An antibody Fv against a Vibrio parahaemolyticus nucleotidyltransferase domain-containing protein

A surface made mostly of loops and crowded with charged side chains is an awkward thing to bind. Its carboxylates, lysines and exposed backbone groups are comfortable in water, and an antibody that covers them has to replace the hydrogen bonds it takes away. That is the problem at this site on a nucleotidyltransferase domain-containing protein from Vibrio parahaemolyticus, where acidic and basic residues lie among asparagines and a few hydrophobic side chains.

The target sequence, which may be a single domain of the protein: MEMEKLNLDHLPLQKALVESAYNAFVNEENVIAAVLLGSLSSGKGDRVSDADVVVFTKNNFHKNAEPCFAQSEANREIFYRLEGDHNEMAHFKKYIFNDLTSAEIHCLDLSEPFKLSKPFIILFDKDEFIN

The starting Fv: VH: QVQLQQSDAELVKPGASVKISCKASGYTFTVYSMHWAKQKPEQGLEWIGYINTNNGDTKYNEKFKGKATLTADKSSSTAYMQLNSLTSEDSAVYFCKREYIPHWGQGTTLTVSS VL: DIQMTQSPASLSVSVGETVTITCRASENVSILLAWYQQKQGKSPQLLVYAGSKLADGVPSRFSGSGSGTQYSLKINSLQSEDFGSYYCQHAYSSPYTFGGGTRLEIK

This is the structural model for those sequences.
Amino acid sequence: MEMEKLNLDHLPLQKALVESAYNAFVNEENVIAAVLLGSLSSGKGDRVSDADVVVFTKNNFHKNAEPCFAQSEANREIFYRLEGDHNEMAHFKKYIFNDLTSAEIHCLDLSEPFKLSKPFIILFDKDEFIN
Amino acid sequence: QVQLQQSDAELVKPGASVKISCKASGYTFTVYSMHWAKQKPEQGLEWIGYINTNNGDTKYNEKFKGKATLTADKSSSTAYMQLNSLTSEDSAVYFCKREYIPHWGQGTTLTVSS
Amino acid sequence: DIQMTQSPASLSVSVGETVTITCRASENVSILLAWYQQKQGKSPQLLVYAGSKLADGVPSRFSGSGSGTQYSLKINSLQSEDFGSYYCQHAYSSPYTFGGGTRLEIK
Repeated sequence: MEMEKLNLDHLPLQKALVESAYNAFVNEENVIAAVLLGSLSSGKGDRVSDADVVVFTKNNFHKNAEPCFAQSEANREIFYRLEGDHNEMAHFKKYIFNDLTSAEIHCLDLSEPFKLSKPFIILFDKDEFIN
Repeated sequence: QVQLQQSDAELVKPGASVKISCKASGYTFTVYSMHWAKQKPEQGLEWIGYINTNNGDTKYNEKFKGKATLTADKSSSTAYMQLNSLTSEDSAVYFCKREYIPHWGQGTTLTVSS
Repeated sequence: DIQMTQSPASLSVSVGETVTITCRASENVSILLAWYQQKQGKSPQLLVYAGSKLADGVPSRFSGSGSGTQYSLKINSLQSEDFGSYYCQHAYSSPYTFGGGTRLEIK
């Protein structure tokens, strides 16, 4: 499990956001992998850093992930939420929470080409599809 | 090391039920679904269904609805398949299989004889 | 339901030849496709997963390729231990159907 390489003990609020996303998606049959992008993945994060997560799905789950989003939002007060589609195969939600932390969760269907570049941390990868 | 150990071969009479077990080791049981397949002698493979080992949700091939019932026990890391109302058409080798990355059990031979 | 059309159904070939087996899916399976080898009387064994990744311990003479709806398994320089049956299976959506199989026999 690649999550063990991620050390966010100095950023407990951001750590909780990443763990919430992990737990919301990891056990779903139609979810194959998830990665953390951005400054939190590179060790350059701070208290205002965004928890930027990409989740790879199959069987059109990107359009049916509302229970997972609801679980990731649980016990959090949302100041602002934006959702939309990057295209037919990619759905996202972006959040600012009342504690001024922020997160982005992007659900990408595996049929859509995606190139991972730069620093990222694998949260989970069930089929070693990213490695 | 991922291992799937299935229960021993069964010889049963028509109309009976059997419960085949598949004990998993070497990985986190609840993260990966358990799938089952049927193979008659000298024939191809048929997918029966899967169980989400975390919450118990199942999906079945329509051909096997009513024939097969899948369950899982998290505490023993064991998946089960019960086959009901057996006929000679149910005589086959049955495999459990983890997804993802696929790993196969050794198979359980079921013989239904009159 | 996604249908898997595997070809050829059987082959007779000699040791040292190169073999290609194909699977066509009726719908996009997004590289969620595996290839299995099955020796008579044994369980299937994983050769290739995620369309092209070799499973641990599988000789490099085996390779998988493809994307979308078209996938191939290639065996270079066939060895005597390679005879048996080969199956593809997609893992994109229920039902997770298998190809019909390819029986590889020594000529």

All structures here are models, and every gain, loss or preservation of binding is computed rather than measured. Numbering runs sequentially along each chain, with no antibody scheme. Antibody residues are marked heavy or light, and all others belong to the target. Each round tests a substitution, chosen by a script, on the running best.

In the starting model, heavy Tyr100 of CDR-H3 lies against the target's Ile32, Lys58, Lys126 and Asp127. CDR-L3 surrounds Lys58 with hydrogen bonds, while CDR-H1 and CDR-H2 face the loop bearing Asn27 and Glu29.

Round 1 tries light S30R in CDR-L1, and the variant is predicted to bind about as well as the start. The serine touches Leu110 and Ser111 and hydrogen-bonds to the Ser111 backbone, whereas the arginine only rests against Ser111. That hydrogen bond seems to be worth little, and the new charge finds no partner. The start remains the running best.

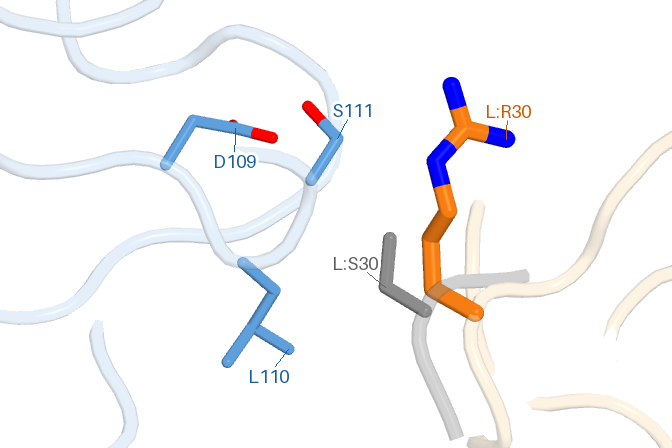
Light S30R beside target Asp109, Leu110 and Ser111, with the old side chain in gray, the new one in orange and the target's residues in blue. In every panel, a dashed line is a polar contact in that particular model; the text goes by what most predictions agree on, which may be fewer bonds.

Round 2, heavy Y50M in CDR-H2, also leaves predicted binding about level. Methionine takes over the tyrosine's packing against Glu29, so an aromatic ring is apparently unnecessary for that job. The hydrogen bond from heavy Ser33 to Glu29 disappears with no evident net cost. The substitution is not kept.

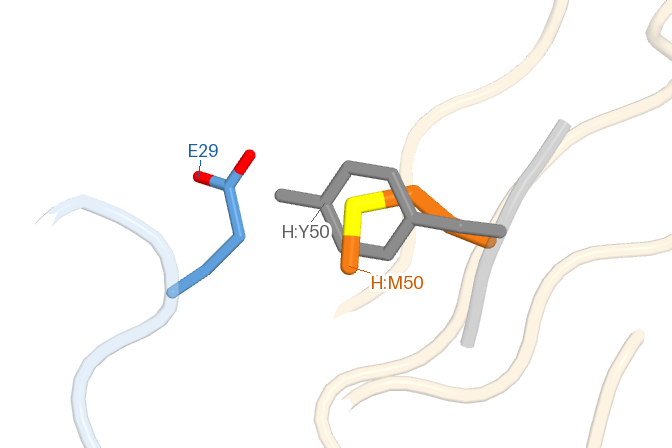
Heavy Y50M next to target Glu29.

In round 3, light Y92R in CDR-L3 is predicted to bind far worse. The tyrosine lies against Lys58 and Asn59, bonds to Lys58 through its own backbone, and also hydrogen-bonds to Asp109 and the Asn59 backbone. With arginine, the Fv cannot be placed reliably on the target, so there are no new contacts to read. Repulsion from Lys58 is a plausible cause.

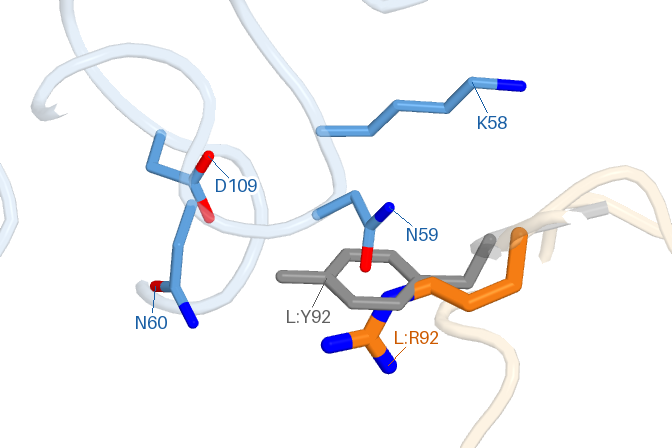
Light Y92R among target Lys58, Asn59, Asn60 and Asp109.

Round 4 makes heavy V31Q in CDR-H1, and the prediction is far worse binding. The valine only grazes Val26, Asn27 and Lys126, yet the glutamine variant has no trustworthy bound arrangement. Such faint contacts do not explain so large a loss.

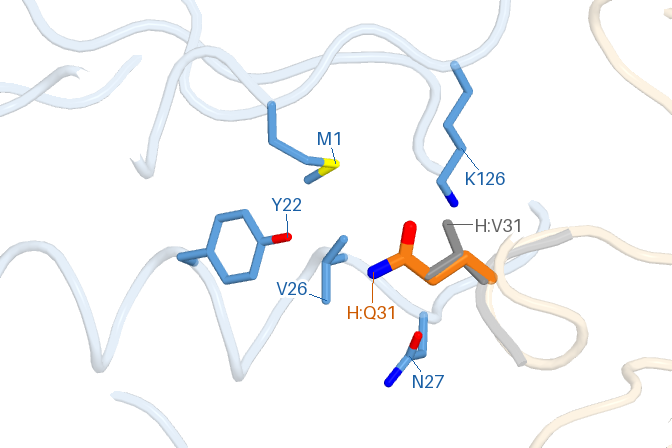
Heavy V31Q with target Met1, Tyr22, Val26, Asn27 and Lys126.

Round 5 tries heavy V31E, which is likewise predicted to bind far worse. Again no dependable complex emerges. Since the neutral amide and the acid both fare badly, charge alone is an unlikely culprit. The position may need a compact, nonpolar side chain.

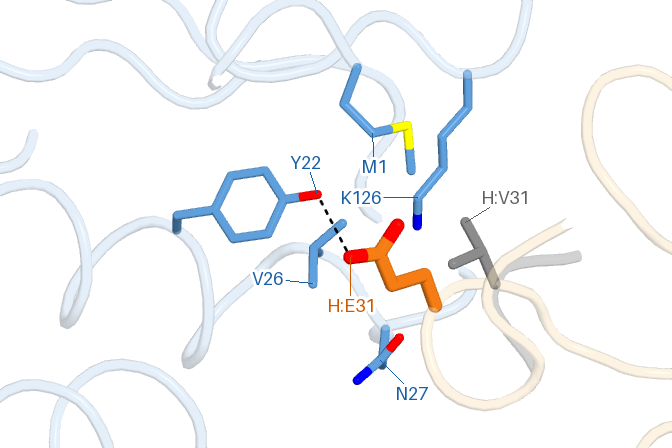
Heavy V31E with target Met1, Tyr22, Val26, Asn27 and Lys126.

With heavy S33T in round 6, also in CDR-H1, the Fv is predicted to bind far worse. The serine hydrogen-bonds to Glu29, and although threonine retains a hydroxyl, the variant's placement is uncertain. Round 2 loses this bond harmlessly, so I would suspect the added methyl group, which may crowd its neighbours or alter the loop.

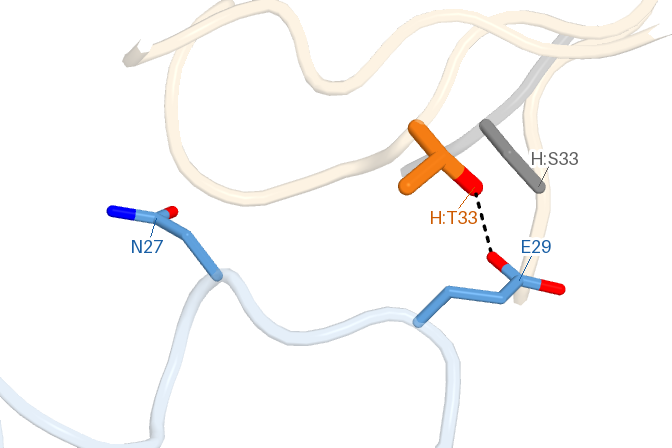
Heavy S33T near target Asn27 and Glu29.

Round 7 brings heavy Y100V to CDR-H3, and predicted binding falls steeply. The tyrosine spans Ile32, Lys58, Lys126 and Asp127 and hydrogen-bonds to Lys58, tying together separate stretches of the target. Valine is probably too short to bridge them, and the variant settles into no convincing pose.

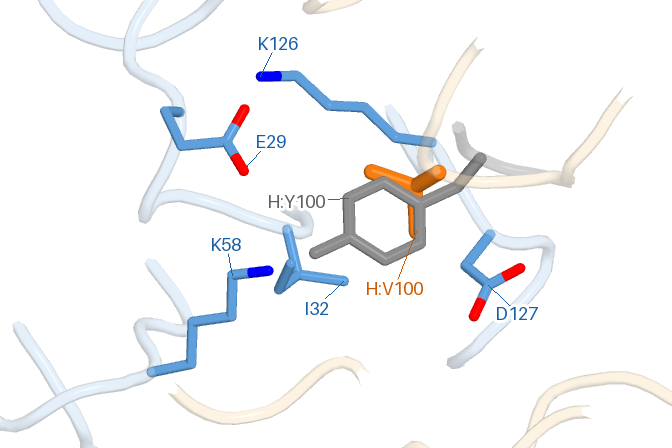
Heavy Y100V amid target Glu29, Ile32, Lys58, Lys126 and Asp127.

Round 8, heavy T30P in CDR-H1, is predicted to bind worse. The threonine merely brushes Asn27, and the proline model is too uncertain to interpret. Proline restricts the backbone and removes its amide hydrogen, so a change in loop shape is a likelier cause than the lost contact.

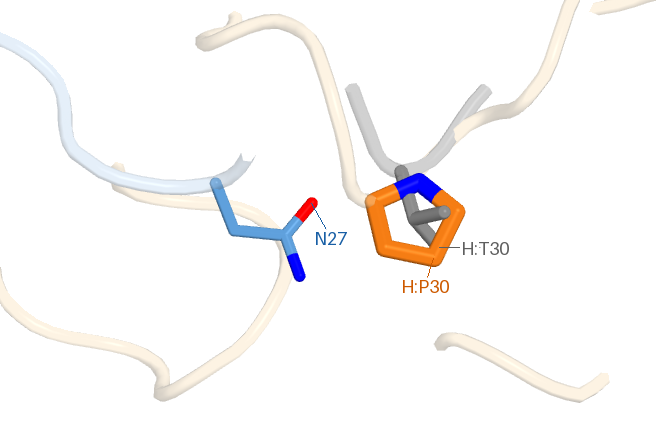
Heavy T30P beside target Asn27.

In round 9, light K53N in CDR-L2 makes no real difference to predicted binding. The lysine lies along Glu128 and hydrogen-bonds to the Asn131 backbone, while the shorter asparagine scarcely reaches Glu128. A flexible lysine may gain little from such contacts over staying in water. The running best is still the starting Fv.

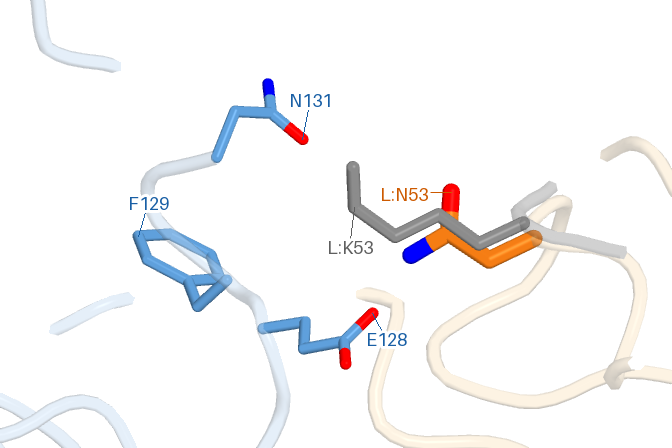
Light K53N with target Glu128, Phe129 and Asn131.

Round 10 tries light Y92E in CDR-L3, and this variant is predicted to bind better. Glutamate keeps the bond from its own backbone to Lys58 and the bond to the Asn59 backbone, while giving up the ring's packing and the bond to Asp109. Contacts alone therefore do not explain the gain. Set beside the arginine of round 3, it suggests that negative charge is welcome near Lys58, although no salt bridge is modelled. Light Y92E joins the running best.

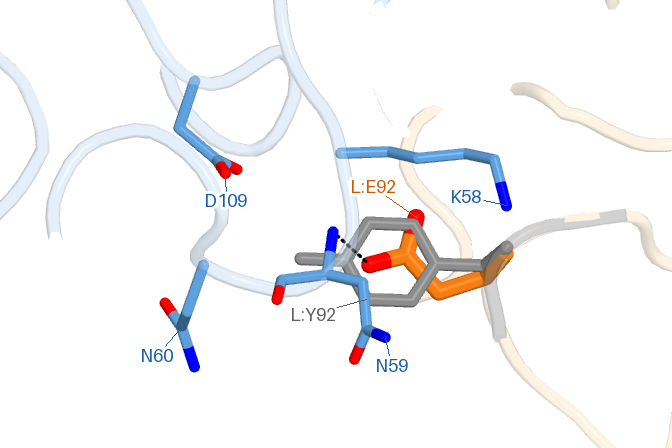
Light Y92E among target Lys58, Asn59, Asn60 and Asp109.

Round 11 adds light A91P next door, and the result is predicted to bind far worse than the new running best. The alanine hydrogen-bonds to Lys58 through its backbone, and the proline variant yields no credible complex. The ring presumably distorts the stretch of CDR-L3 that presents this backbone to the lysine, and the alanine stays.

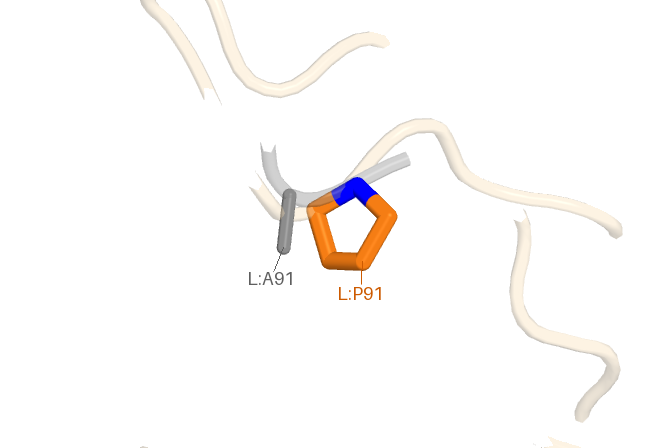
Light A91P laid onto the earlier design's pose, with no target residue close enough to be drawn.

Round 12 repeats heavy V31E, now alongside light Glu92, and once more predicted binding is far worse. This time there is a pose to inspect. In the running best, the valine sits against Val26 and Lys126. Glutamate keeps Val26 and gains a hydrogen bond to Tyr22, but no longer packs against Lys126. Elsewhere, heavy His35 gains a bond to Glu29, while heavy Tyr32 loses its packing on Lys126 and light Glu92 its backbone bond to Lys58. The new bonds apparently cannot make up for the disturbance around both lysines, and the valine is retained.

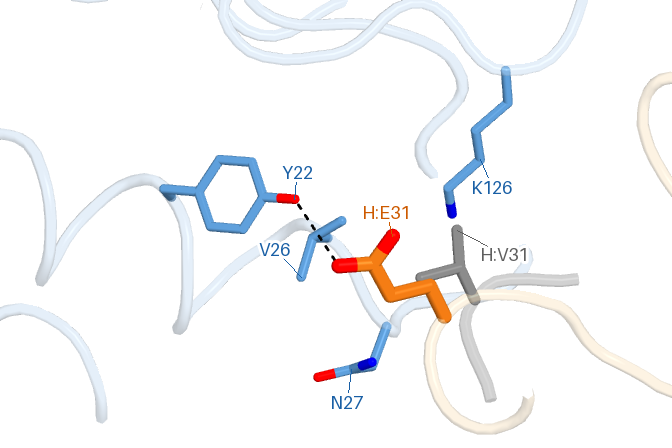
Heavy V31E near target Tyr22, Val26, Asn27 and Lys126.

Heavy Y100Q, in round 13, is predicted to bind far worse. Glutamine is longer than valine and can hydrogen-bond, yet it too leaves the docking unresolved. Together the two substitutions suggest that the broad ring, lying against Ile32 and the lysines, is what makes tyrosine valuable here.

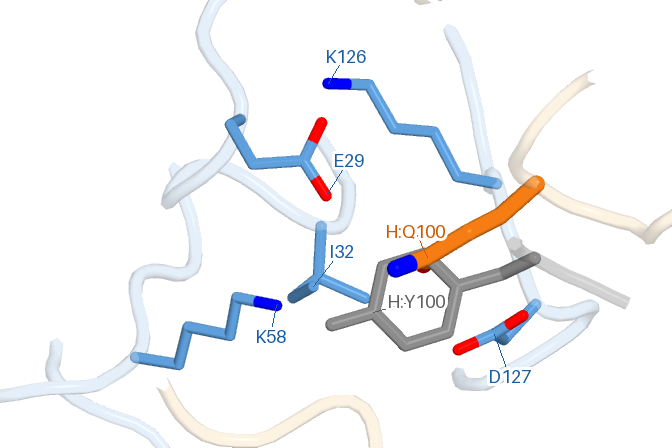
Heavy Y100Q amid target Glu29, Ile32, Lys58, Lys126 and Asp127.

Round 14 makes heavy P102R in CDR-H3, and predicted binding improves. Where proline hardly meets Asp127, arginine lies against Asp127 and Glu128, hydrogen-bonds to the Asp127 backbone and forms a salt bridge with Glu128. A long cation is a natural match for this acidic pair. The pose also shifts, so that heavy Asn54 and the backbone of heavy Thr30 gain bonds to Asn27, and heavy Tyr50 gains one to Glu29. Heavy Ser33 lets go of Glu29, and heavy Tyr100 loses its bond to Lys58 and its packing on Asp127. The benefit may thus come from the rearrangement as well as the salt bridge. The running best becomes light Y92E + heavy P102R.

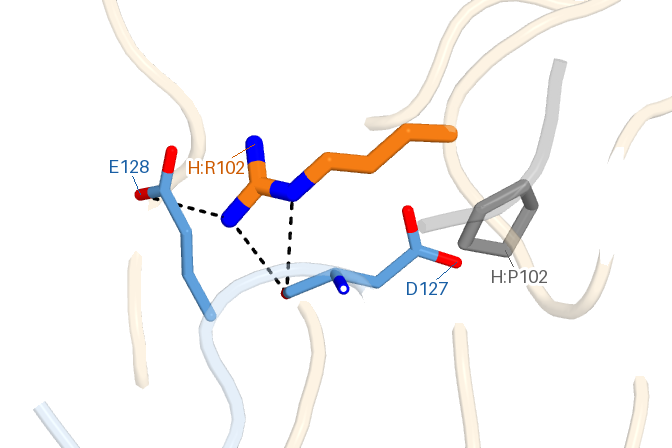
Heavy P102R beside target Asp127 and Glu128.

In round 15, heavy Y50H in CDR-H2 is predicted to bind better. The tyrosine by now both touches Glu29 and hydrogen-bonds to it, and histidine keeps just the bond. Meanwhile heavy Tyr100 gains packing against Phe129, and light Glu92 against Asn59. A smaller ring that still satisfies the carboxylate may let the rest of the interface settle. This would fit the level result for methionine, which offers only packing, though that comparison comes before the pose shifts. Heavy Y50H is carried forward.

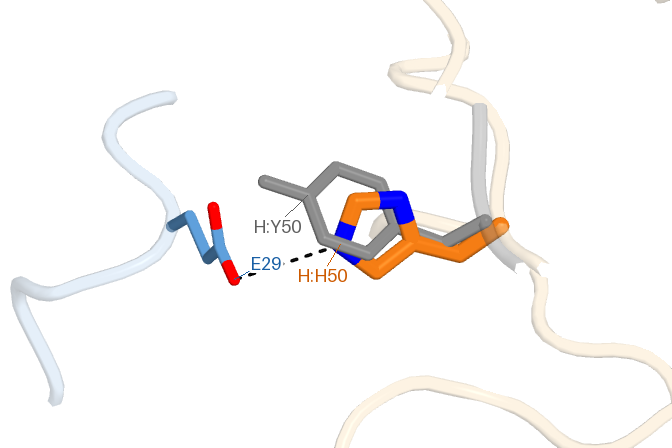
Heavy Y50H next to target Glu29.

Round 16 tests light Y49F in the framework, with predicted binding essentially unchanged. The tyrosine now hydrogen-bonds to the Glu128 backbone and leans on Phe129, whereas phenylalanine only skims Asp127 and Glu128. Those contacts appear dispensable, perhaps because the hydroxyl is as well served by water. The running best keeps its tyrosine.

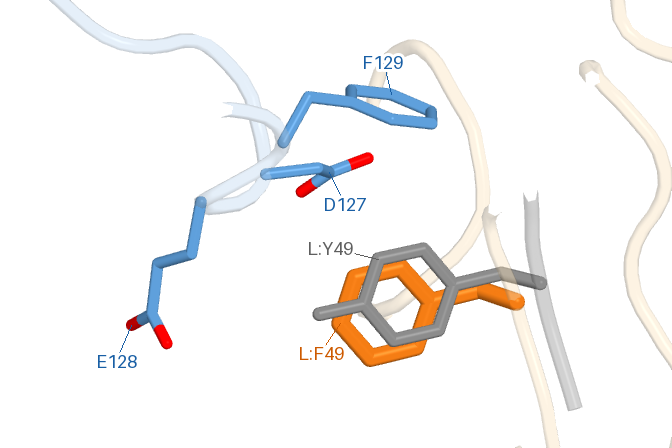
Light Y49F with target Asp127, Glu128 and Phe129.

Round 17, light L32Q in CDR-L1, is predicted to bind worse. Leucine packs against Lys58 and Phe129, but glutamine makes only glancing contact with Leu110 and Phe129. The effect reaches heavy Tyr100, which loses its packing on Lys126 and Phe129 and its bond to the backbone of the target's Val31, although heavy Glu99 gains contact with Lys126. The leucine seems to support a hydrophobic cluster around Phe129 that a polar amide cannot maintain, and it stays.

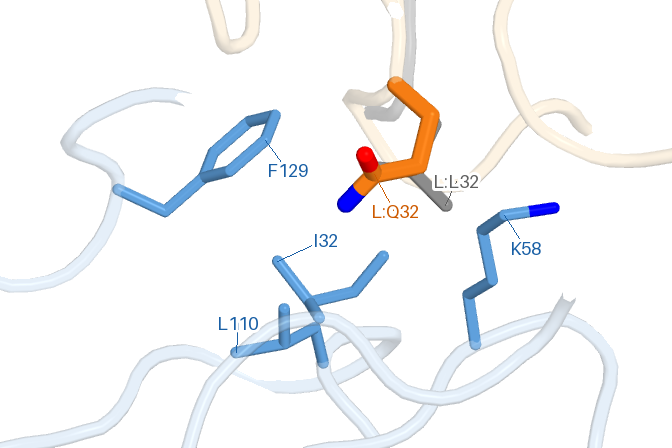
Light L32Q among target Ile32, Lys58, Leu110 and Phe129.

The best design overall is light Y92E + heavy P102R + heavy Y50H. It is predicted to bind far better than the start, and its interface is modelled with confidence.

Its sequence: VH: QVQLQQSDAELVKPGASVKISCKASGYTFTVYSMHWAKQKPEQGLEWIGHINTNNGDTKYNEKFKGKATLTADKSSSTAYMQLNSLTSEDSAVYFCKREYIRHWGQGTTLTVSS VL: DIQMTQSPASLSVSVGETVTITCRASENVSILLAWYQQKQGKSPQLLVYAGSKLADGVPSRFSGSGSGTQYSLKINSLQSEDFGSYYCQHAESSPYTFGGGTRLEIK

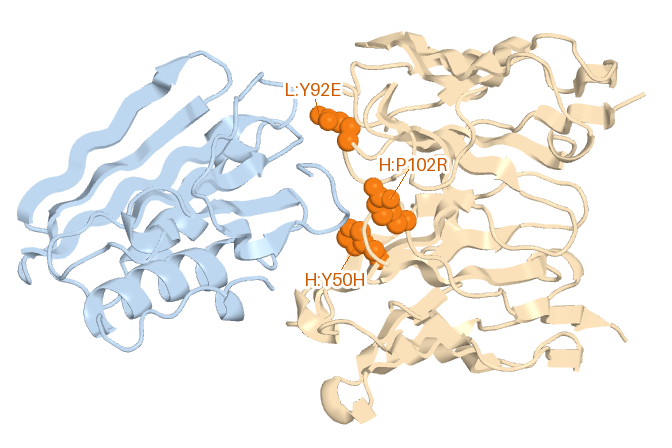
The whole final complex, with the target in pale blue, the Fv in pale orange and the side chains that differ from the start as orange spheres.

For this target, the predictions favor a small hydrophobic centre surrounded by matched charges and hydrogen bonds. The centre calls for a large aromatic at heavy 100, where tyrosine meets Ile32, Lys58, Lys126 and Phe129, with the nonpolar heavy Ile101 and light Leu32 also against Phe129. Beside it, a long cation at heavy 102 pairs with Glu128. The final model also pairs heavy Arg98 with Asp127, heavy Glu99 with Lys126 and heavy Lys59 with Glu29, though no round tests these. Lys58 is best served by light Tyr96 and an undisturbed CDR-L3 backbone with an acid at light 92, and Glu29 by a compact hydrogen-bonding ring at heavy 50. CDR-H1 does best with small residues, valine at heavy 31 and serine at heavy 33.

The predictions disfavor a positive charge at light 92, longer polar side chains at heavy 31, branching at heavy 33, loss of the ring at heavy 100, a polar residue at light 32, and proline at heavy 30 or light 91. Light 30, 49 and 53 each give up a hydrogen bond with little computed effect, so they look like the more forgiving places to vary.